# Mutations in a minibinder against a putative zinc protease domain

The target is the putative ATP-dependent zinc protease domain-containing protein.

Target sequence: MKLIGRAEKISFLNWEIEDLPAKIDTGAYTSAIHCKHIKEKDGVLEFILLCPKTEKYNNKLLQTNKYQVKSIRSSNGKKQKRYVVSTSVVFFDKKYKIKLSLSDRGKMTYPVLIGRKFLNKKFIVDVSQKNIASKEK

Starting binder sequence: QPLPKLIIHKIDNGDGTWTVKYFFLYPDEEEDGQTPIVFHAKSKKEADAYINEVVQKYKDNYIIIIRQ

Co-folded model of the target and the binder:
């Protein structure tokens, strides 16, 4: 298994985003990415990743008919839809499949949270370090 | 090892506007379930210019396939 820090840089080549800051979040099962613009219509999900204040924001519209919908309850008791999409990430010069929840409430410092589903049987987390994958460059 | 593909779809909307969609396809991947990047062009000329920019960016590292 590969050693990673409490935060790393990851790339989404299929979505033209490289070296995006990611927090390694062992308290979460499903990984998440900040997504301001999310629209579902007639079985098609459209979204623009991140928000305009994010350095890596590229304003590219993404569209898919292959997504999962989960219902969650907010702190005020209202049901909200949670969309989950699949893609590939590049990390340590390897490509990995990942499922990502689209979150409109993400923090700007770490627009990506990497959960246990992705980490399982692949990575060991050293909380004393950051950006281990990037230091090889 | 085969080069990955860049698949570009050029779609005539029938109202003078065009939609360009593209995605990357690596050798172990299937086309079903891809999440393309979408560009809404106001004219055929704008769509063709956009496709040319995408092709020039990726031609050295991808097999380019354009579909209409």
């Amino acid at each position: 298994m590969k050693l990673i820090g409490r935060a790393e840089k990851i790339s989404f080549l299929n979505w033209e985003i490289e070296d995006l800051p990611a927090k390694i979040d062992t308290g979460a099962y499903t990984s998440a990415i900040h997504c301001k613009h999310i629209k579902e219509k007639d079985g098609v999900l459209e979204f623009i990743l991140l928000c305009p204040k994010t350095e890596k924001y590229n304003n590219k519209l993404l569209q898919t008919n292959k997504y999962q919908v989960k219902s969650i309850r907010s702190s005020n008791g209202k049901k909200q839809k949670r969309y989950v999409v699949s893609t590939s990430v590049v990390f340590f010069d390897k490509k990995y499949k990942i499922k990502l929840s689209l979150s409109d409430r993400g923090k700007m410092t770490y627009p990506v949270l990497i959960g246990r589903k992705f980490l399982n049987k692949k990575f060991i987390v050293d909380v004393s370090q950051k950006n281990i994958a990037s230091k090889e460059k | 090892q085969p080069l990955p593909k860049l698949i570009i779809h050029k779609i005539d909307n029938g109202d003078g506007t065009w939609t360009v969609k593209y995605f990357f396809l690596y050798p172990d991947e299937e086309e079903d379930g891809q999440t393309p990047i979408v560009f809404h062009a106001k004219s055929k000329k704008e769509a063709d210019a956009y496709i040319n920019e995408v092709v020039q960016k990726y031609k050295d590292n991808y097999i380019i396939i354009i579909r209409q």

All structures and outcomes below are computed by a structural model, so they are plausible predictions that no measurement has confirmed.

Candidate 1. I37F+I63E is predicted to bind far worse than the starting design, which is the initial reference. In the reference, binder I37 sits on the third strand and rests against target E16, K60 and L62. Binder I63, on the fourth strand, makes no lasting contact with the target. The model cannot place the mutant reliably, so there are no new contacts to compare. The ring at 37 could crowd the interface, or the charge at 63 could disturb the binder's own sheet, and this pair does not distinguish the two.

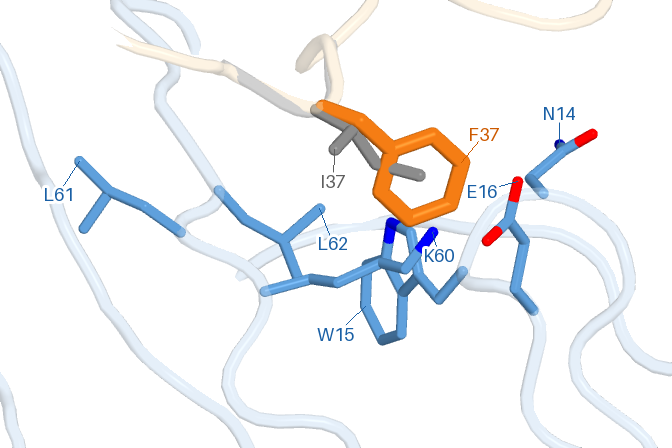
I37F is overlaid on the reference pose near target W15, E16, K60 and L62, with the old side chain in gray, the new one in orange and target residues in blue. In every panel, a dashed line is a polar contact in that particular model; the text counts only contacts that most of the models share.

Candidate 2. The predicted effect of Y22V+V38I is strongly negative. Binder Y22, on the second strand, hydrogen-bonds to target E16 and K60 and leans against E16. Binder V38, on the third strand, pairs its backbone with target L61 and touches target Q63. No dependable binding geometry emerges for the mutant. Valine has neither the reach nor the hydroxyl of tyrosine, which makes Y22V a plausible cause, although the added bulk at 38 may also count.

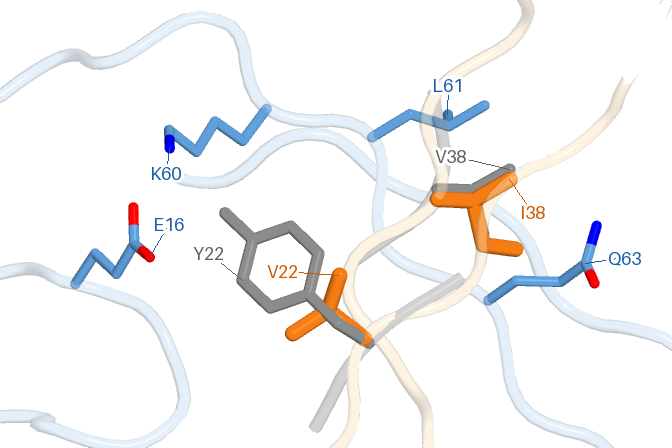
Y22V and V38I are overlaid on the reference pose beside target E16, K60, L61 and Q63.

Candidate 3. F24S is expected to be a much weaker binder. The ring of binder F24, on the second strand, lies against N14 and E16 in a target loop, and with serine the model finds no convincing placement. As this is a single mutation, the loss can be assigned to position 24. Serine is probably too small to cover the loop, and it may also support the strand less well.

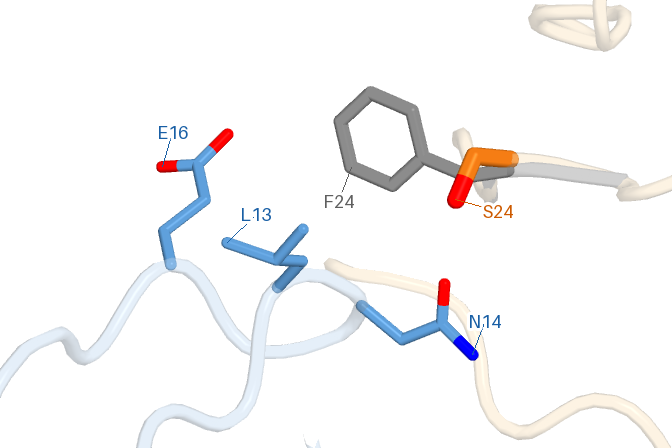
F24S is overlaid on the reference pose next to target L13, N14 and E16.

Candidate 4. F24P is also predicted to be very harmful. The same ring is removed from target N14 and E16, and again the complex has no trustworthy arrangement. Proline lacks a backbone NH and fits poorly within most strands, so it may distort the binder's sheet as well as giving up the side-chain contact.

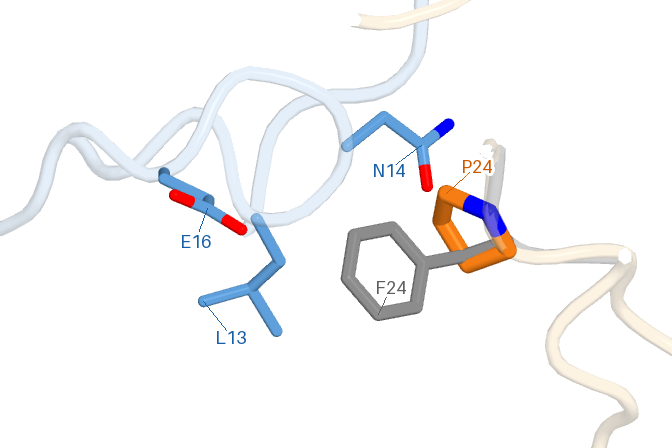
F24P is overlaid on the reference pose alongside target L13, N14 and E16.

Candidate 5. With Y26F+I37F, predicted binding is improved, and this becomes the reference. Binder loop residue 26 moves from target K95 to target L13 and N14, a reasonable setting for a ring without a hydroxyl. Binder F37 keeps the isoleucine's contacts with target E16, K60 and L62 and also reaches W15. Elsewhere, binder E29 settles against target K95 and binder H40 hydrogen-bonds to target E46. In exchange, binder Y22 loses its hold on target E16, and binder K57 comes near the like charge of target K60. Better nonpolar coverage probably explains the gain, though neither mutation can claim it alone. Since F37 fits here, suspicion for candidate 1 shifts toward I63E.

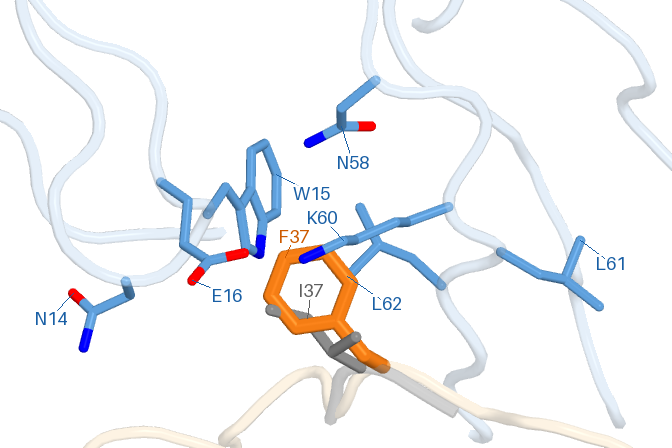
I37F is shown among target N14, W15, E16, K60, L61 and L62.

Candidate 6. P36K+Q56E is predicted to bind much worse. In the reference, the backbone of binder P36 hydrogen-bonds to that of target Q63, helping to join the binder's third strand to a target strand. The mutant docks differently, with the K36 backbone bonded to target V69 instead. Binder helix position 56 has no persistent target contact as either residue. The loss accompanies the changed docking, but the contacts do not show which mutation causes it.

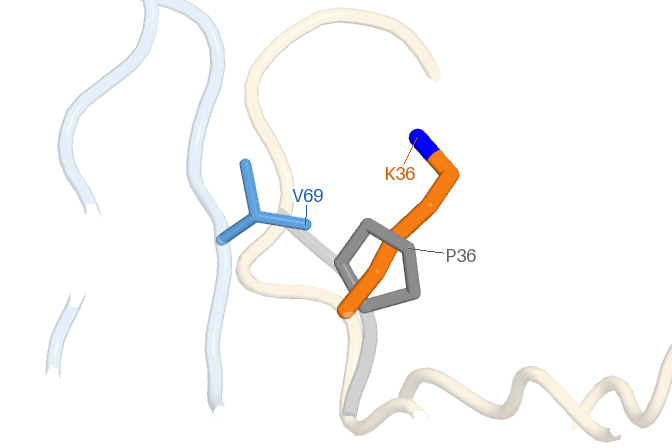
P36K is shown near target V69, with the earlier binder overlaid on the new pose.

Candidate 7. For P36K+I63T, predicted binding is again sharply reduced. The binder adopts a different pose here too, and the backbone at 36 trades target Q63 for V69. Binder position 63 stays out of steady contact with the target. P36K is common to both displaced candidates, and losing proline's rigidity may make another strand pairing accessible. However, each also carries a second mutation, and I63 may matter to the binder's fold.

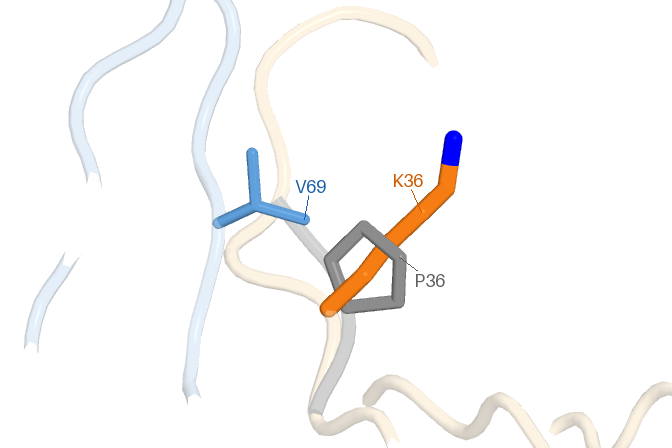
The earlier binder is overlaid on the new pose to show P36K beside target V69.

Candidate 8. D32Y+H40F is expected to be a weaker binder. Binder D32, in a loop, has a salt bridge to target K66, which tyrosine replaces with a hydrogen bond and side-chain contact. On the third strand, binder H40 gives up its hydrogen bond to target E46, and the phenylalanine lies against target L61. Binder E29 also stops resting on target K95. The new ring contacts apparently do not make up for the lost interactions with charged partners.

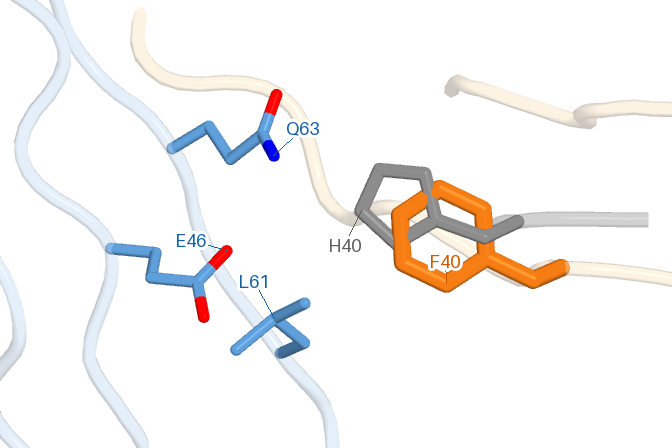
H40F is shown with target E46, L61 and Q63.

Candidate 9. D28Q+T35N has a large negative predicted effect. Binder loop residue D28 only grazes target K95 in the reference, and glutamine makes no regular contact. Binder T35, just before the third strand, nestles against target W15, F47, L62 and T64. Asparagine replaces that fit with hydrogen bonds to W15 and T64. The hydrogen bonds from binder E29 to target S88 and from binder H40 to target E46 also disappear. A polar amide is likely a poor match for this largely hydrophobic pocket, though the lost charge at 28 may contribute.

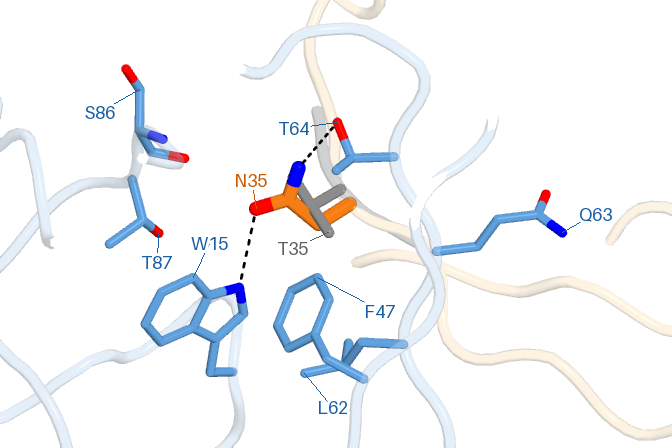
T35N is shown surrounded by target W15, F47, L62, Q63 and T64.

Candidate 10. D32Y+V38A is predicted to bind far worse. Binder Y32 touches target K66, without the aspartate's salt bridge. Binder A38 keeps the backbone bond to target L61 and the contact with Q63, but no longer lies against L61. The interface loosens elsewhere, with binder F24 leaving target N14, E29 no longer resting on target K95, and F37 leaving target E16. The drop is larger than in candidate 8, which shares D32Y. This suggests that alanine supports the paired strands less well than valine does.

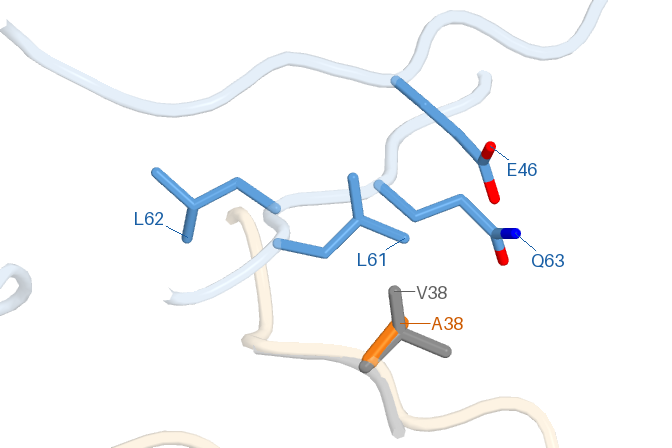
V38A is shown near target E46, L61, L62 and Q63.

Candidate 11. K21Y+F24V leaves predicted binding essentially unchanged, and it is not carried forward. On the second strand, binder Y21 keeps the lysine's hydrogen bond to target Q63 and adds contact with its ring. Binder V24 retains a backbone hydrogen bond to target N14 but loses the side-chain contacts with N14 and E16. Binder Y22 re-engages target E16 and binder K57 forms a salt bridge to it, while binder E29 loses its hydrogen bond to target N14 and its close fit against K95. Gains and losses seem to cancel. A ring at 24 is therefore dispensable in this setting, perhaps because valine suits a strand better than serine or proline.

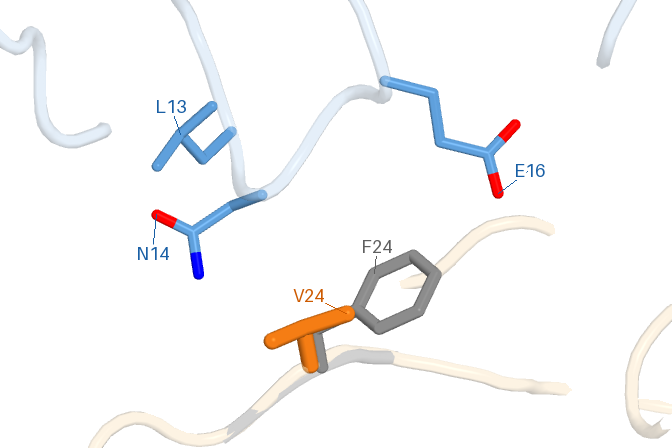
F24V is shown facing target L13, N14 and E16.

Candidate 12. T35I+P36K is predicted to bind better and becomes the reference. Binder I35 keeps the threonine's contacts with target W15, F47, L62 and T64 and extends to V85. Binder K36 holds the backbone bond to target Q63, without the displacement seen in candidates 6 and 7. Binder Y22 recovers its hydrogen bond and contact with target E16. Binder E29 loses its bond to target S88 and its close fit against K95, and binder H40 loses its bond to target E46. Isoleucine plausibly fills the hydrophobic pocket better and anchors the strand, in keeping with the result for asparagine, but it is not tested alone. The effect of P36K evidently depends on what accompanies it.

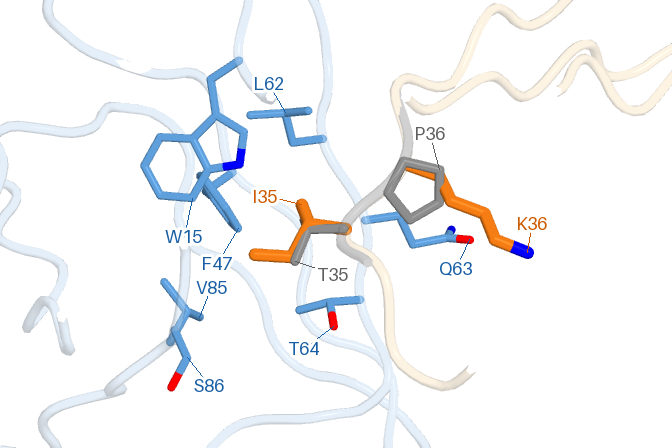
T35I and P36K are shown with target W15, F47, L62, Q63, T64 and V85.

Candidate 13. Y22L+Y58F is expected to be a far weaker binder. In the reference, binder Y22 and binder helix residue Y58 both touch and hydrogen-bond to target E16, and Y22 also bonds to target K60. The mutations remove both hydroxyls, and the model no longer settles on a credible complex. A carboxylate enclosed by nonpolar side chains without hydrogen-bond donors is costly, which may be the reason. The result agrees with candidate 2, although neither isolates Y22.

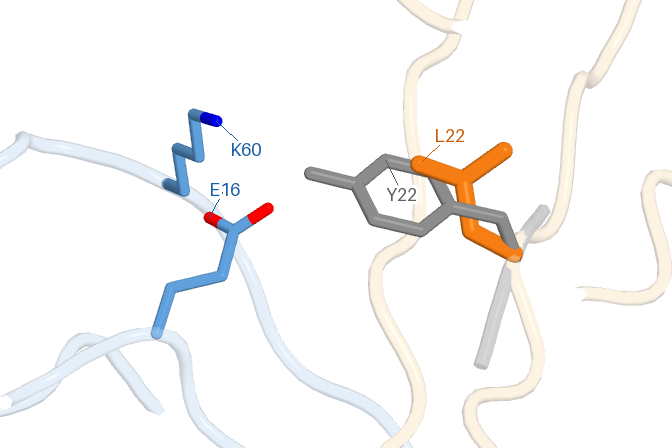
Y22L is overlaid on the reference pose near target E16 and K60.

Candidate 14. With K36M+V38M, predicted binding is greatly reduced. Binder M36 keeps the backbone bond to target Q63. Binder M38 keeps the backbone bond to target L61 and still touches L61 and Q63. The only evident loss is that binder Y22 no longer leans on target E16, so the contacts do not explain a drop this large. One possibility is that flexible methionine holds the strand less firmly than valine.

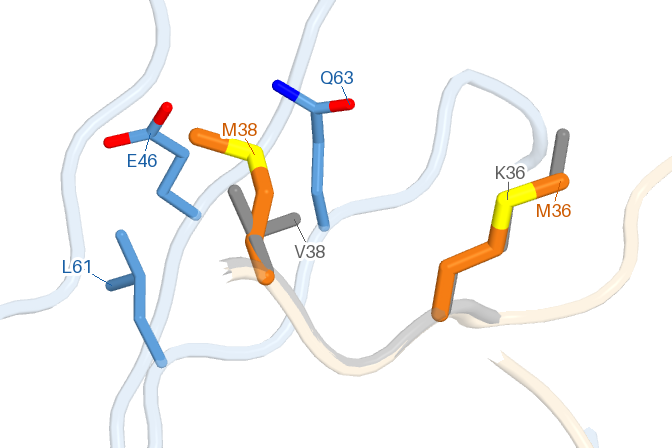
K36M and V38M are shown beside target E46, L61 and Q63.

Candidate 15. D32E is predicted to be harmless but brings no clear gain, so the reference stays. By now binder D32 only brushes target K66, and glutamate has no sustained target contact. The charge is preserved and there is little interaction to lose, which fits the neutral result.

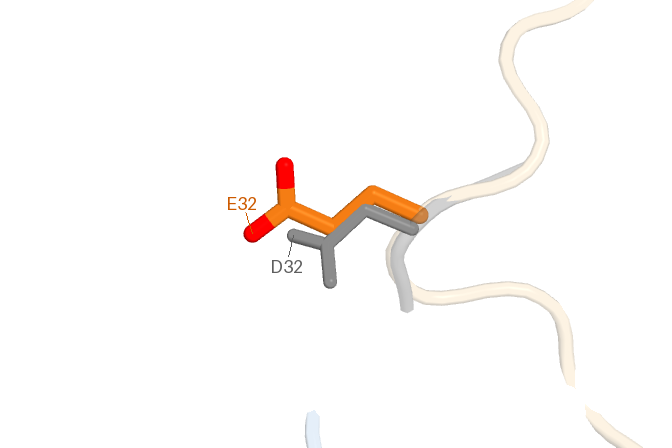
D32E is shown with no target residue close enough to be drawn.

Candidate 16. F24H is predicted to be helpful and becomes the reference. Binder H24 keeps the backbone hydrogen bond to target N14 and the ring contacts with N14 and E16, and it adds a hydrogen bond to E16. Binder V38 loses its side-chain contact with target L61. The gain belongs to this single mutation, probably because histidine covers the loop as phenylalanine does while giving the carboxylate a polar partner.

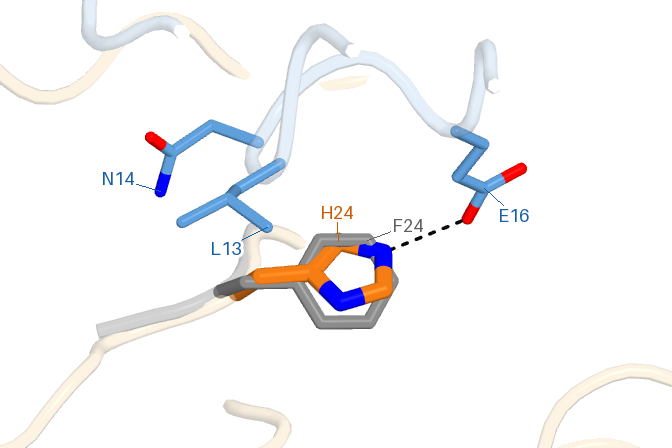
F24H is shown against target L13, N14 and E16.

Candidate 16 is the best design overall, carrying F24H+Y26F+T35I+P36K+I37F. It is predicted to bind far better than the starting design, and the model places its interface with confidence.

Final binder sequence: QPLPKLIIHKIDNGDGTWTVKYFHLFPDEEEDGQIKFVFHAKSKKEADAYINEVVQKYKDNYIIIIRQ

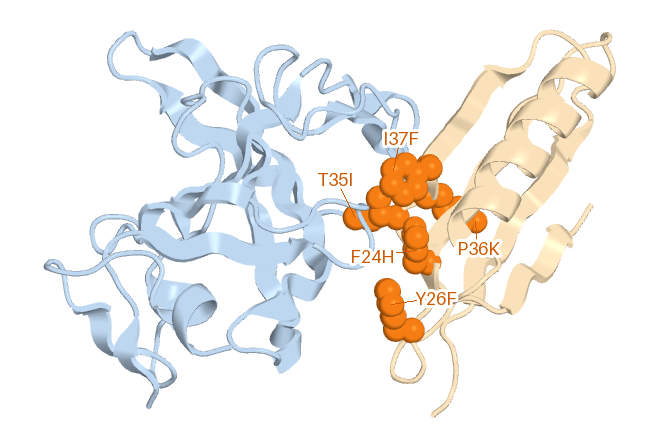
The whole final complex is shown with the target in pale blue, the binder in pale orange and the side chains that differ from the start as orange spheres.

The predictions favor a binder that pairs its third strand with target L61 and Q63, through the backbone at positions 38 and 36. Valine is the best-supported residue at 38, since every candidate with alanine, isoleucine or methionine there fares much worse, though always alongside another mutation. Lysine at 36 holds the pairing in the company of I35. Hydrophobic side chains are favored nearby: isoleucine at 35 in the pocket formed by target W15, F47, L62, T64 and V85, phenylalanine at 37 against target W15, E16, K60 and L62, and phenylalanine at 26 against target L13 and N14.

Around target E16, the predictions favor rings that can also hydrogen-bond, namely binder Y22, H24 and Y58. At the margins, binder D28 and E29 offer negative charge to target K95, and binder K21 hydrogen-bonds to target Q63. The model disfavors serine or proline at 24. With less certainty, because the evidence comes from paired mutations, it also argues against stripping the hydroxyls around target E16, placing an amide at 35, putting tyrosine at 32, and making binder I63 polar even though it has no steady contact with the target.